The target was the recombination protein NinB from Enterobacterales.

Target sequence: MGQQLSEVLQSGDCYRLKIEPWRERRSLSQNSLSHMWYGEISRYLIKRGKDFATPKWVKDALKHTYLGYETTERVDVITGEKTTVQILRQTSKLDTGGMHNYLSKVEGWAQNIGCLLTIPEHSEYRELQRKQEQ

Starting binder sequence: SEMRRELEEIARRLESGEGLTIDLLIDLMVILLKAIYIVRENMGDPEARRLLERARRLKQEVPGHIEEVAAQ

Folding the sequences together gives this model.
Amino acid sequence: MGQQLSEVLQSGDCYRLKIEPWRERRSLSQNSLSHMWYGEISRYLIKRGKDFATPKWVKDALKHTYLGYETTERVDVITGEKTTVQILRQTSKLDTGGMHNYLSKVEGWAQNIGCLLTIPEHSEYRELQRKQEQ
Amino acid sequence: SEMRRELEEIARRLESGEGLTIDLLIDLMVILLKAIYIVRENMGDPEARRLLERARRLKQEVPGHIEEVAAQ
């Protein structure tokens, strides 16, 4: 809560004013939302008999499917031979838009099987959806 | 492999005229995730690629989401 300046002025005393930015509740991050969703998907699948579908399994399967690999070139330092290799993309390398695109694909996958994921109003994902609608 | 048996069972259920259920759609969507994982872990394995192609073909034969299935 901020300090009311009028109260200070009415007192007649000399005060030192400290002004700090007002902060609302922090939005749920994209990373935190993804883990919430892996849990929700896991519970949905386990209820339908898929006991192997732990949150870790769900996370790994969806990352492999939608985060994917990138192709890069490796050169043999002795022969000069060029080969192509695939390297799993890292979530730490995604910007906000890339992570949003990934989360959208996860939501779509879940919708295809009737798993309605929770989207908190105070989440970065919801904020980005709203901006896209404008 | 166990994956191959699961995929062929899904194919049998689709071919039998059983009709689409939510559980069959779930099984198909789950096997697609598994198949993609296997292919990406075994890039040079032709059997893994054939499994993925088979799963994708089966996916093309069904509606894209649960609302279409429920309407039937």

All structures and binding outcomes described here were computed rather than measured.

The first variant, V30A/L33M, changed helix 2 of the binder. Val30 had rested against target Phe52, and Leu33 among target Trp57, Ala61, Leu62, Thr65 and Trp109. The variant was predicted to bind worse than the starting design, which remained the incumbent. No reliable binding pose emerged. Shrinking one hydrophobic side chain while reshaping another a turn away may have loosened the fit.

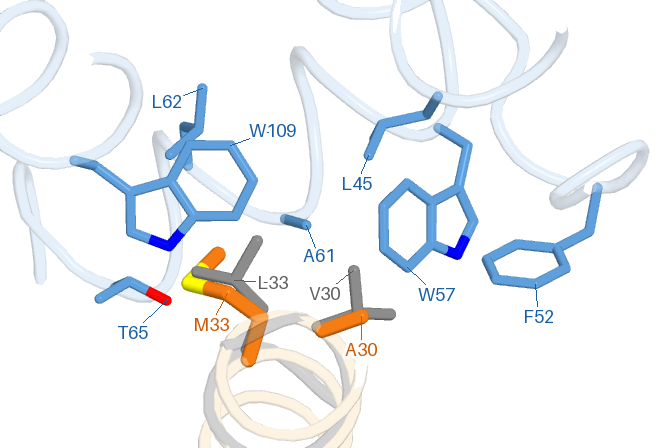
L33M and V30A near target Phe52, Trp57, Ala61 and Trp109, with old side chains in gray, new ones in orange and target residues in blue. Each close-up shows one of several predicted models, with close polar atoms joined by dashes; some don't hold up in repeat predictions, and the text doesn't count them.

L33M/K59I paired the same replacement of Leu33 with a mutation in helix 3, where Lys59 had no stable contact with the target. This was a far better predicted binder and became the incumbent. Met33 lay against target Trp57, Asp60 and Ala61, and Ile59 met target Thr65. The binder shifted, bringing its Leu25 to target Asn112 and Ile113 and moving its Ile26 from target Tyr44 and Arg48 to Leu45, while its Asp27 lost a salt bridge to target Lys50. A nonpolar residue at 59 plausibly helped draw helix 3 into the interface, although neither mutation was tested alone.

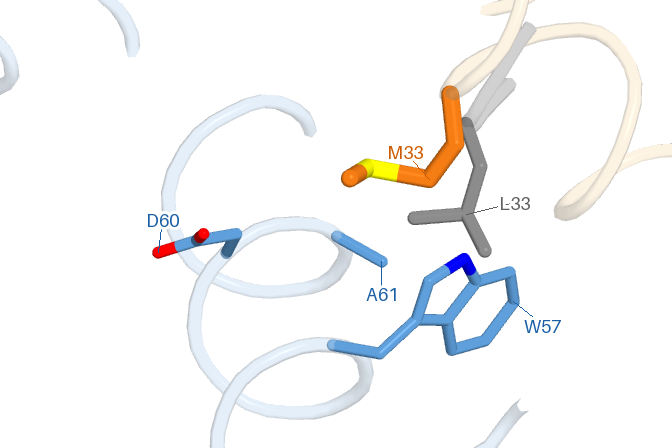
L33M with target Trp57, Asp60 and Ala61.

On that background, V30A/I36M/R40E altered helix 2. Val30 had contacted target Phe52 and Trp57, Ile36 had contacted target His64, and Arg40 had grazed target Asp60, His64 and Tyr69. The set was predicted to be deleterious and was dropped. Ala30 kept only Phe52, Met36 stayed on His64, and Glu40 remained peripheral. Binder Asp23 and Asp27 gained salt bridges to target Lys50, but binder Arg56 lost its hydrogen bond to the backbone of target Thr65. That loss, or a new negative charge near target Asp60, may have outweighed the gains.

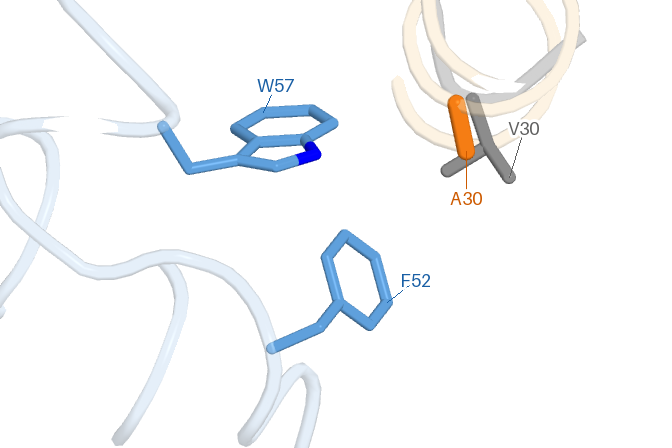
V30A with target Phe52 and Trp57.

L32V/Y37L/P63Q spanned both helices. In helix 2, Leu32 had sat against target Ala61 and Tyr37 had brushed target Trp57, while Pro63 in helix 3 had just reached target Asn112. The variant was predicted to bind much worse than the incumbent. Val32 made no lasting contact, Leu37 settled on target Trp57, Asp60 and Ala61, and Gln63 hydrogen-bonded to target Tyr66. The binder moved, and its Ile22 left target Arg48 and Ile113, so the new contacts may have come at the expense of packing elsewhere.

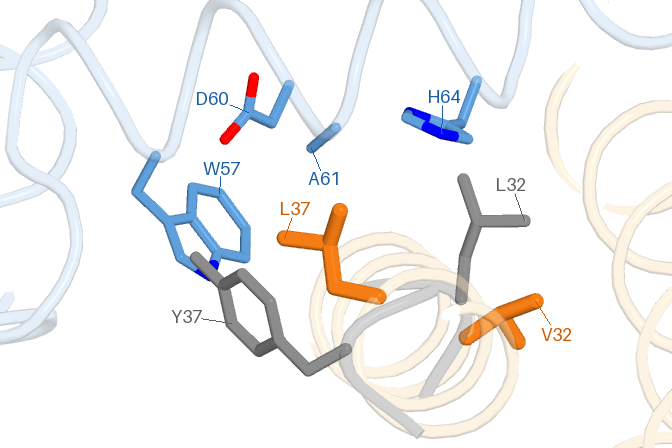
Y37L and L32V with target Trp57, Asp60, Ala61 and His64.

I22F/M29Y introduced aromatic rings into helix 2, where Ile22 had touched target Arg48 and Ile113, and Met29 target Trp57, Ala61 and Trp109. The result was a much poorer predicted binder, which could not be placed on the target with confidence. A rigid, polar-tipped tyrosine may fit beside the tryptophans less readily than flexible methionine, though the mutations were not separated.

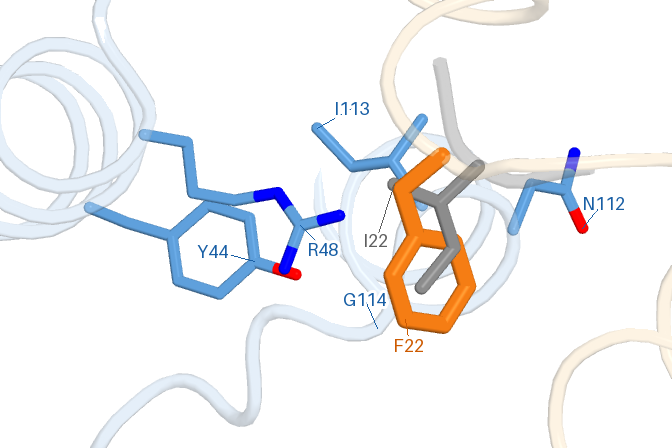
I22F with target Tyr44, Arg48, Asn112 and Ile113.

In R40H/Q60A, the lightly engaged binder Arg40 was replaced along with Gln60 of helix 3, which had hydrogen-bonded to the backbone of target Thr65 and leaned on target Tyr66. The pair was predicted to be strongly deleterious. The modelled complex was too uncertain to read, but alanine cannot make a side-chain hydrogen bond, and this pose may have depended on one.

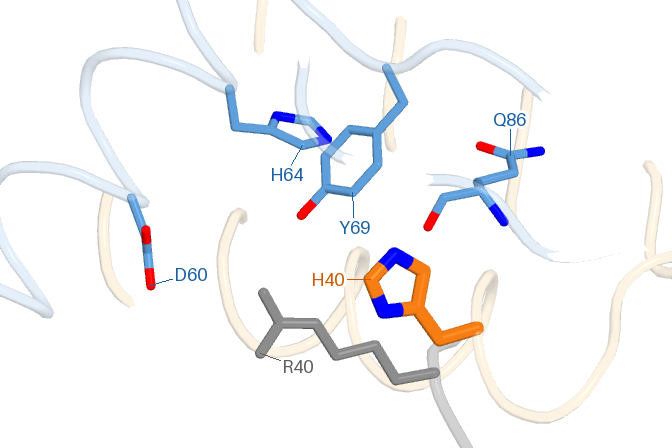
R40H with target Asp60, His64, Tyr69 and Gln86.

V30W/M33F enlarged the middle of helix 2, where Val30 had met target Phe52 and Trp57, and Met33 target Trp57, Asp60 and Ala61. It was predicted to bind far worse, and no dependable pose was found. The target already presented bulky rings here and probably left too little room for more.

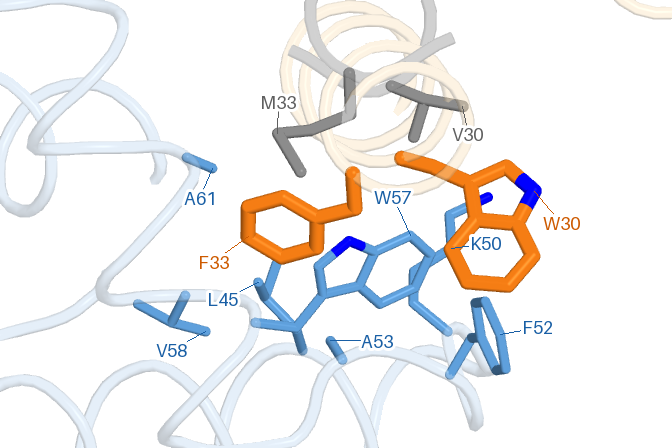
M33F and V30W with target Leu45, Phe52, Trp57 and Ala61.

L25P/R40F changed opposite ends of helix 2. Leu25 had lain against target Asn112 and Ile113, whereas Arg40 had only skimmed the target. This variant was a far poorer predicted binder, with no well-defined placement. Proline lacks the backbone NH that a helix uses for hydrogen bonding and may have distorted this stretch, although a contribution from Phe40 could not be excluded.

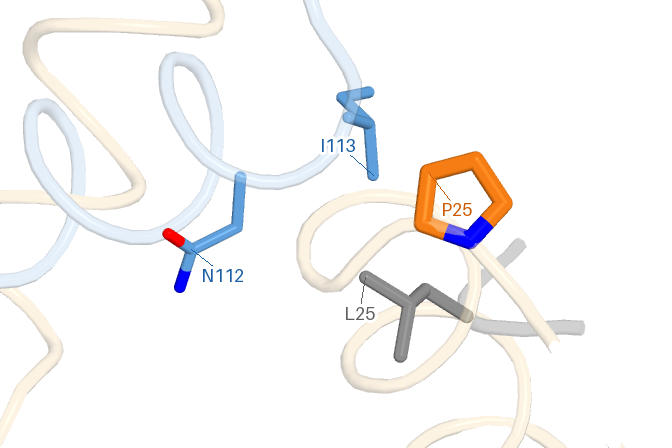
L25P with target Asn112 and Ile113.

L32F/I36L/R56G replaced binder Leu32, which had touched target Ala61, and binder Ile36, which had touched target His64. It also replaced Arg56 of helix 3, a hydrogen-bond partner for the backbone of target His64 and Thr65. The combination was predicted to be highly deleterious and gave no trustworthy pose. Glycine removes those side-chain bonds and tends to destabilize helices, while Phe32 may have crowded the interface.

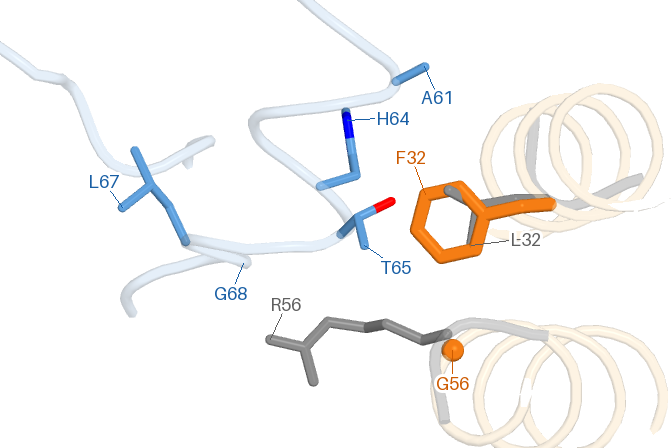
R56G and L32F with target Ala61, His64 and Thr65.

L32Q/I66A again changed the binder's contact with target Ala61, together with Ile66 of helix 3, which had rested on target Asn112. The variant was predicted to bind much worse. Gln32 only grazed target Thr65, and Ala66 had no consistent partner. Loss of nonpolar packing from both helices was the likely cost.

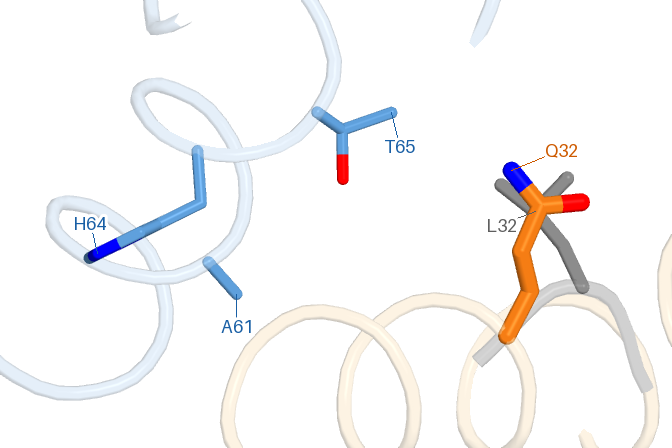
L32Q with target Ala61, His64 and Thr65.

V30A/K34E/E53Q shortened binder Val30, which had contacted target Phe52 and Trp57. Neither Lys34 in helix 2 nor Glu53 in helix 3 had steadily engaged the target. The variant was predicted to bind better and became the incumbent, adding these mutations to L33M/K59I. Ala30 kept Phe52, Glu34 stayed free, and Gln53 brushed target Gln86. In a shifted pose, binder Asp23 formed a salt bridge with target Lys50 and binder Ile26 reached Phe52, while binder Leu25 left target Asn112 and Ile113. Since V30A had also appeared in poorer variants, the benefit probably depended on the combination, perhaps through reseating of helix 2 and a net charge better suited to the target's Arg48 and Lys50.

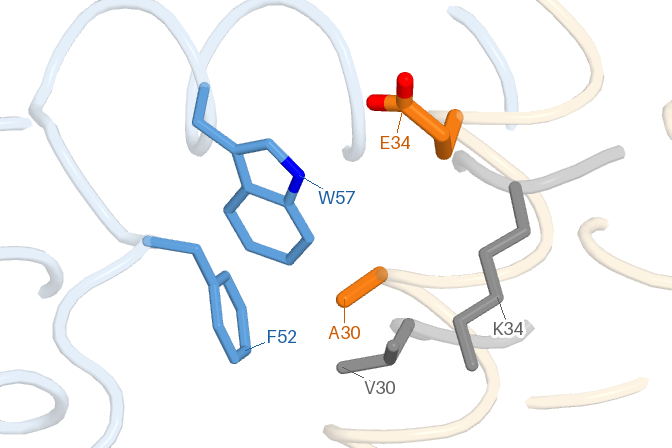
V30A and K34E with target Phe52 and Trp57.

I22M/P63R/A70K was made on the new incumbent, whose Ile22 contacted target Ile113. In helix 3, Pro63 nestled against target Thr65, Tyr66 and Trp109, and Ala70 against target Asn112. The mutations were predicted to be strongly deleterious, leaving no credible pose. Long, charged side chains may have been hard to accommodate where compact ones had sat, particularly at 63.

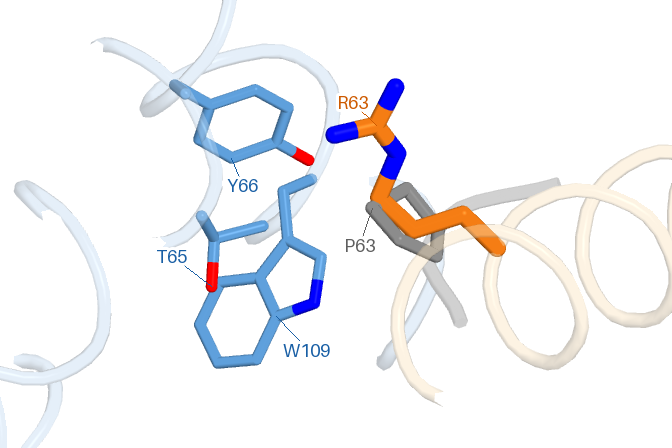
P63R with target Thr65, Tyr66 and Trp109.

I22V/E67P trimmed the binder's Ile22, beside target Ile113, and replaced Glu67 of helix 3, which had lightly touched target Asn112. It was a much poorer predicted binder. Val22 contacted target Arg48 and Ile113, and Pro67 had no stable contact. As the pose changed, binder Ile26 lost Ile113, and binder Arg56 traded target Tyr69 and Gln86 for the backbone of target His64 and Thr65. Another proline so near binder Pro63 may have bent helix 3.

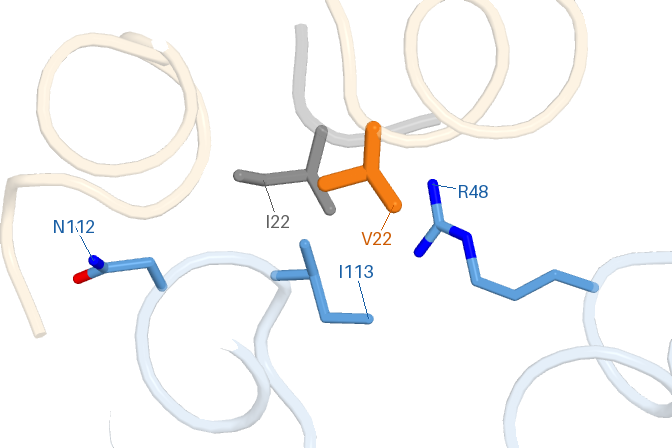
I22V with target Arg48, Asn112 and Ile113.

Y37S/E41K/I66M involved binder Tyr37, now hydrogen-bonded to target Asp60, the uninvolved Glu41 of helix 2, and binder Ile66, lodged against target Trp109, Asn112 and Ile113. This variant was predicted to bind far worse. Ser37 and Lys41 made no persistent contacts, Met66 retained only Asn112, and the binder shifted. Serine was probably too short to reach Asp60, and methionine seemed to cover the hydrophobic patch less well than branched isoleucine.

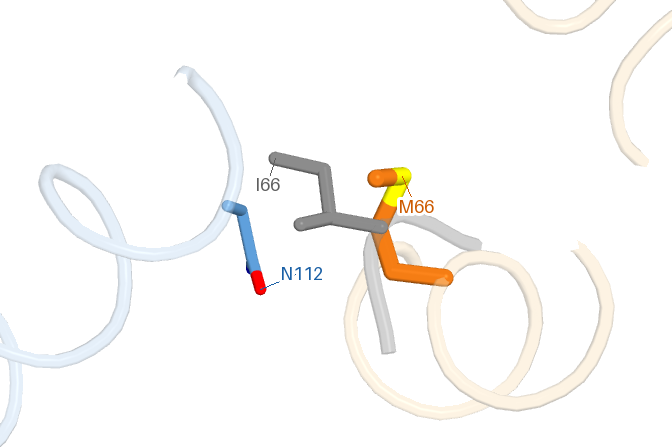
I66M with target Asn112.

A30G/Q60R/E67A changed binder residues that had, respectively, touched target Phe52, touched target Thr65 and grazed target Asn112. It was predicted to be roughly neutral, and the incumbent stayed. Gly30 skimmed target Phe52 and Trp57, while Arg60 and Ala67 preserved the earlier contacts. Binder Ile26 lost Phe52, and binder Asp27 gained packing against target Lys50. Position 60 supplied packing rather than a hydrogen bond in this pose, a role that arginine's long chain could apparently fill.

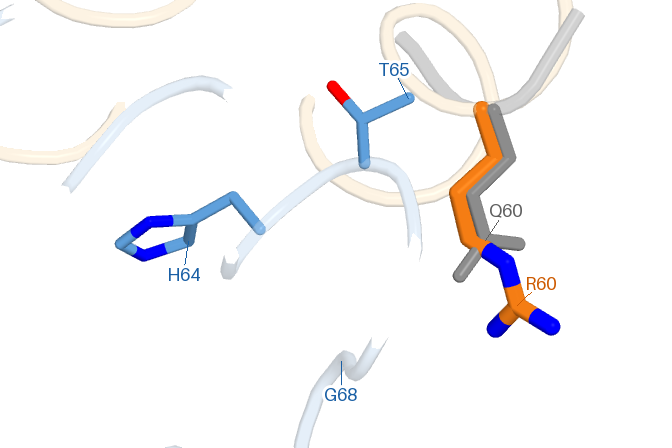
Q60R with target His64, Thr65 and Gly68.

R40W/R56I/I59Y came next. Binder Arg40 had brushed target His64 and Tyr69, binder Arg56 had lain on Tyr69 and hydrogen-bonded to target Gln86, and binder Ile59 had contacted His64. The variant was a far poorer predicted binder. Trp40 and Ile56 both met Tyr69, but the bond to Gln86 was gone. Tyr59 moved onto target Thr65, which binder Gln60 left, and binder Pro63 lost target Tyr66 and Trp109. The larger residue at 59 may have wedged helix 3 away.

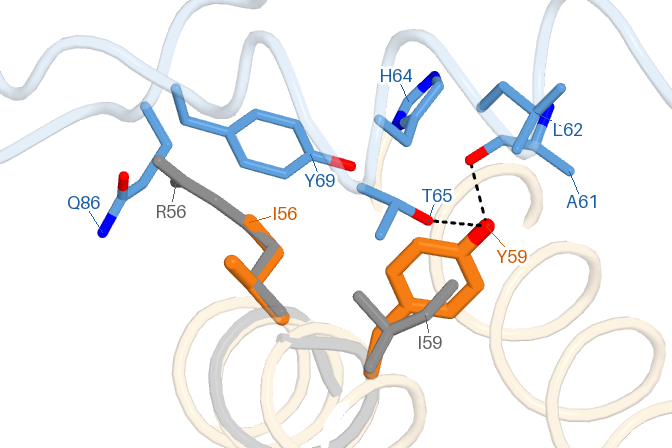
I59Y and R56I with target His64, Thr65, Tyr69 and Gln86.

D23L/I36S changed Asp23 of helix 2, which had formed salt bridges with target Arg48 and Lys50, and Ile36, which had rested on target His64. The pair was predicted to be highly deleterious, and the binder's position was left unresolved. Leucine cannot pair with positive charges and serine offers little packing surface, so either could have contributed.

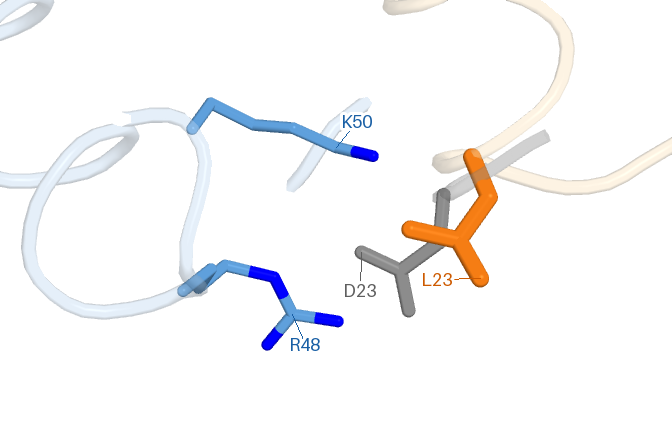
D23L with target Arg48 and Lys50.

Y37I/P63T/A70M replaced binder Tyr37, bonded to target Asp60, binder Pro63, on target Thr65, Tyr66 and Trp109, and binder Ala70, on target Asn112. It was predicted to bind much worse. Thr63 and Met70 kept the same partners, but Ile37 had none. Despite some gains elsewhere, binder Ile26, Arg56 and Gln60 lost target Ile113, Gln86 and Thr65, respectively. The missing hydrogen bonds to Asp60 and Gln86 offered a plausible explanation.

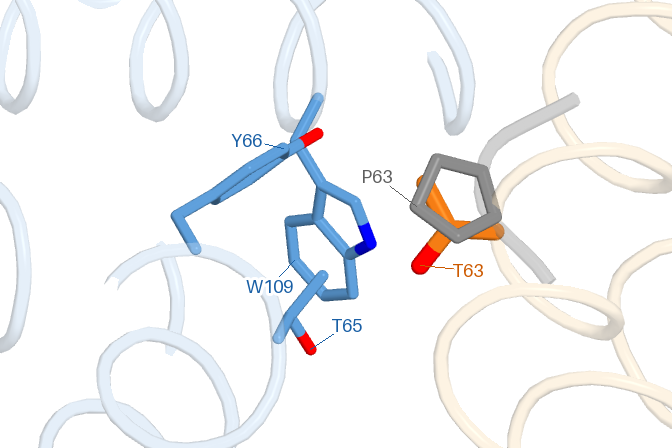
P63T with target Thr65, Tyr66 and Trp109.

I22F/R56N revisited binder Ile22, against target Ile113, and binder Arg56, which engaged target Tyr69 and Gln86. The variant was predicted to bind about as well as the incumbent and was not carried forward. Phe22 covered target Asn112 and Ile113, and Asn56 kept Tyr69 without bonding to Gln86. New packing of binder Leu52 on Tyr69 and binder Gln53 on Gln86 may have compensated, even as binder Ile26 and Pro63 lost some contact. Phenylalanine was thus tolerable at 22 here, which cast more suspicion on M29Y in the earlier pairing.

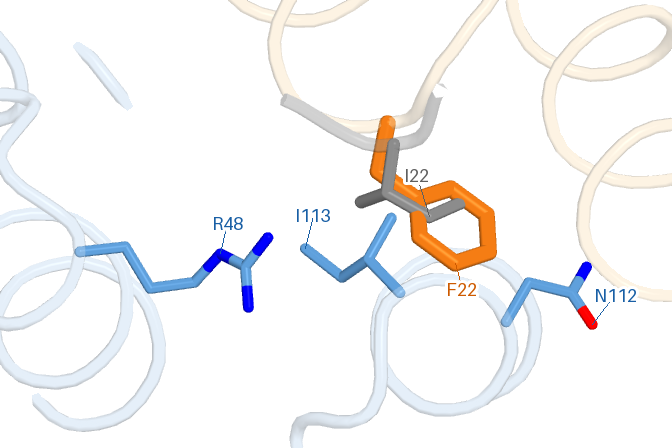
I22F with target Arg48, Asn112 and Ile113.

The best design overall carried V30A/L33M/K34E/E53Q/K59I. It was predicted to bind far better than the start, and its interface was modelled with confidence.

Final binder sequence: SEMRRELEEIARRLESGEGLTIDLLIDLMAILMEAIYIVRENMGDPEARRLLQRARRLIQEVPGHIEEVAAQ

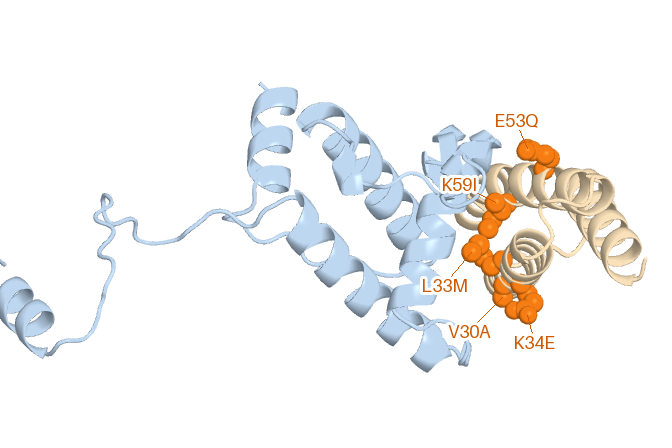
The final complex, with the target in pale blue, the binder in pale orange and side chains that differ from the start as orange spheres.

The predictions favored a binder that engaged NinB with both helices 2 and 3, although mutations always came in groups and the preferences at single positions remained inferences. On helix 2, they favored flexible methionines at 29 and 33 against target Trp57 and its neighbors, a small residue at 30 facing target Phe52, and hydrophobic side chains at 22, 26 and 36. Around that core, acidic residues at 23 and 27 complemented the target's Arg48 and Lys50 patch, and binder Tyr37 supplied a hydrogen bond to target Asp60.

On helix 3, the predictions favored isoleucine at 59 near target His64, a long side chain at 60 on target Thr65, a compact residue at 63 against target Tyr66 and Trp109, and isoleucine at 66 against target Trp109 and Ile113. Binder Arg56 reached target Tyr69 and Gln86, though asparagine was tolerated in one setting. The features to avoid, judging by the poorer predicted binders, were aromatic bulk at binder positions 29, 30, 32, 33 or 59, replacement of Leu32 by a smaller or polar residue, long charged residues at 63 and 70, new prolines within the helices, and loss of the polar groups at 23 and 37.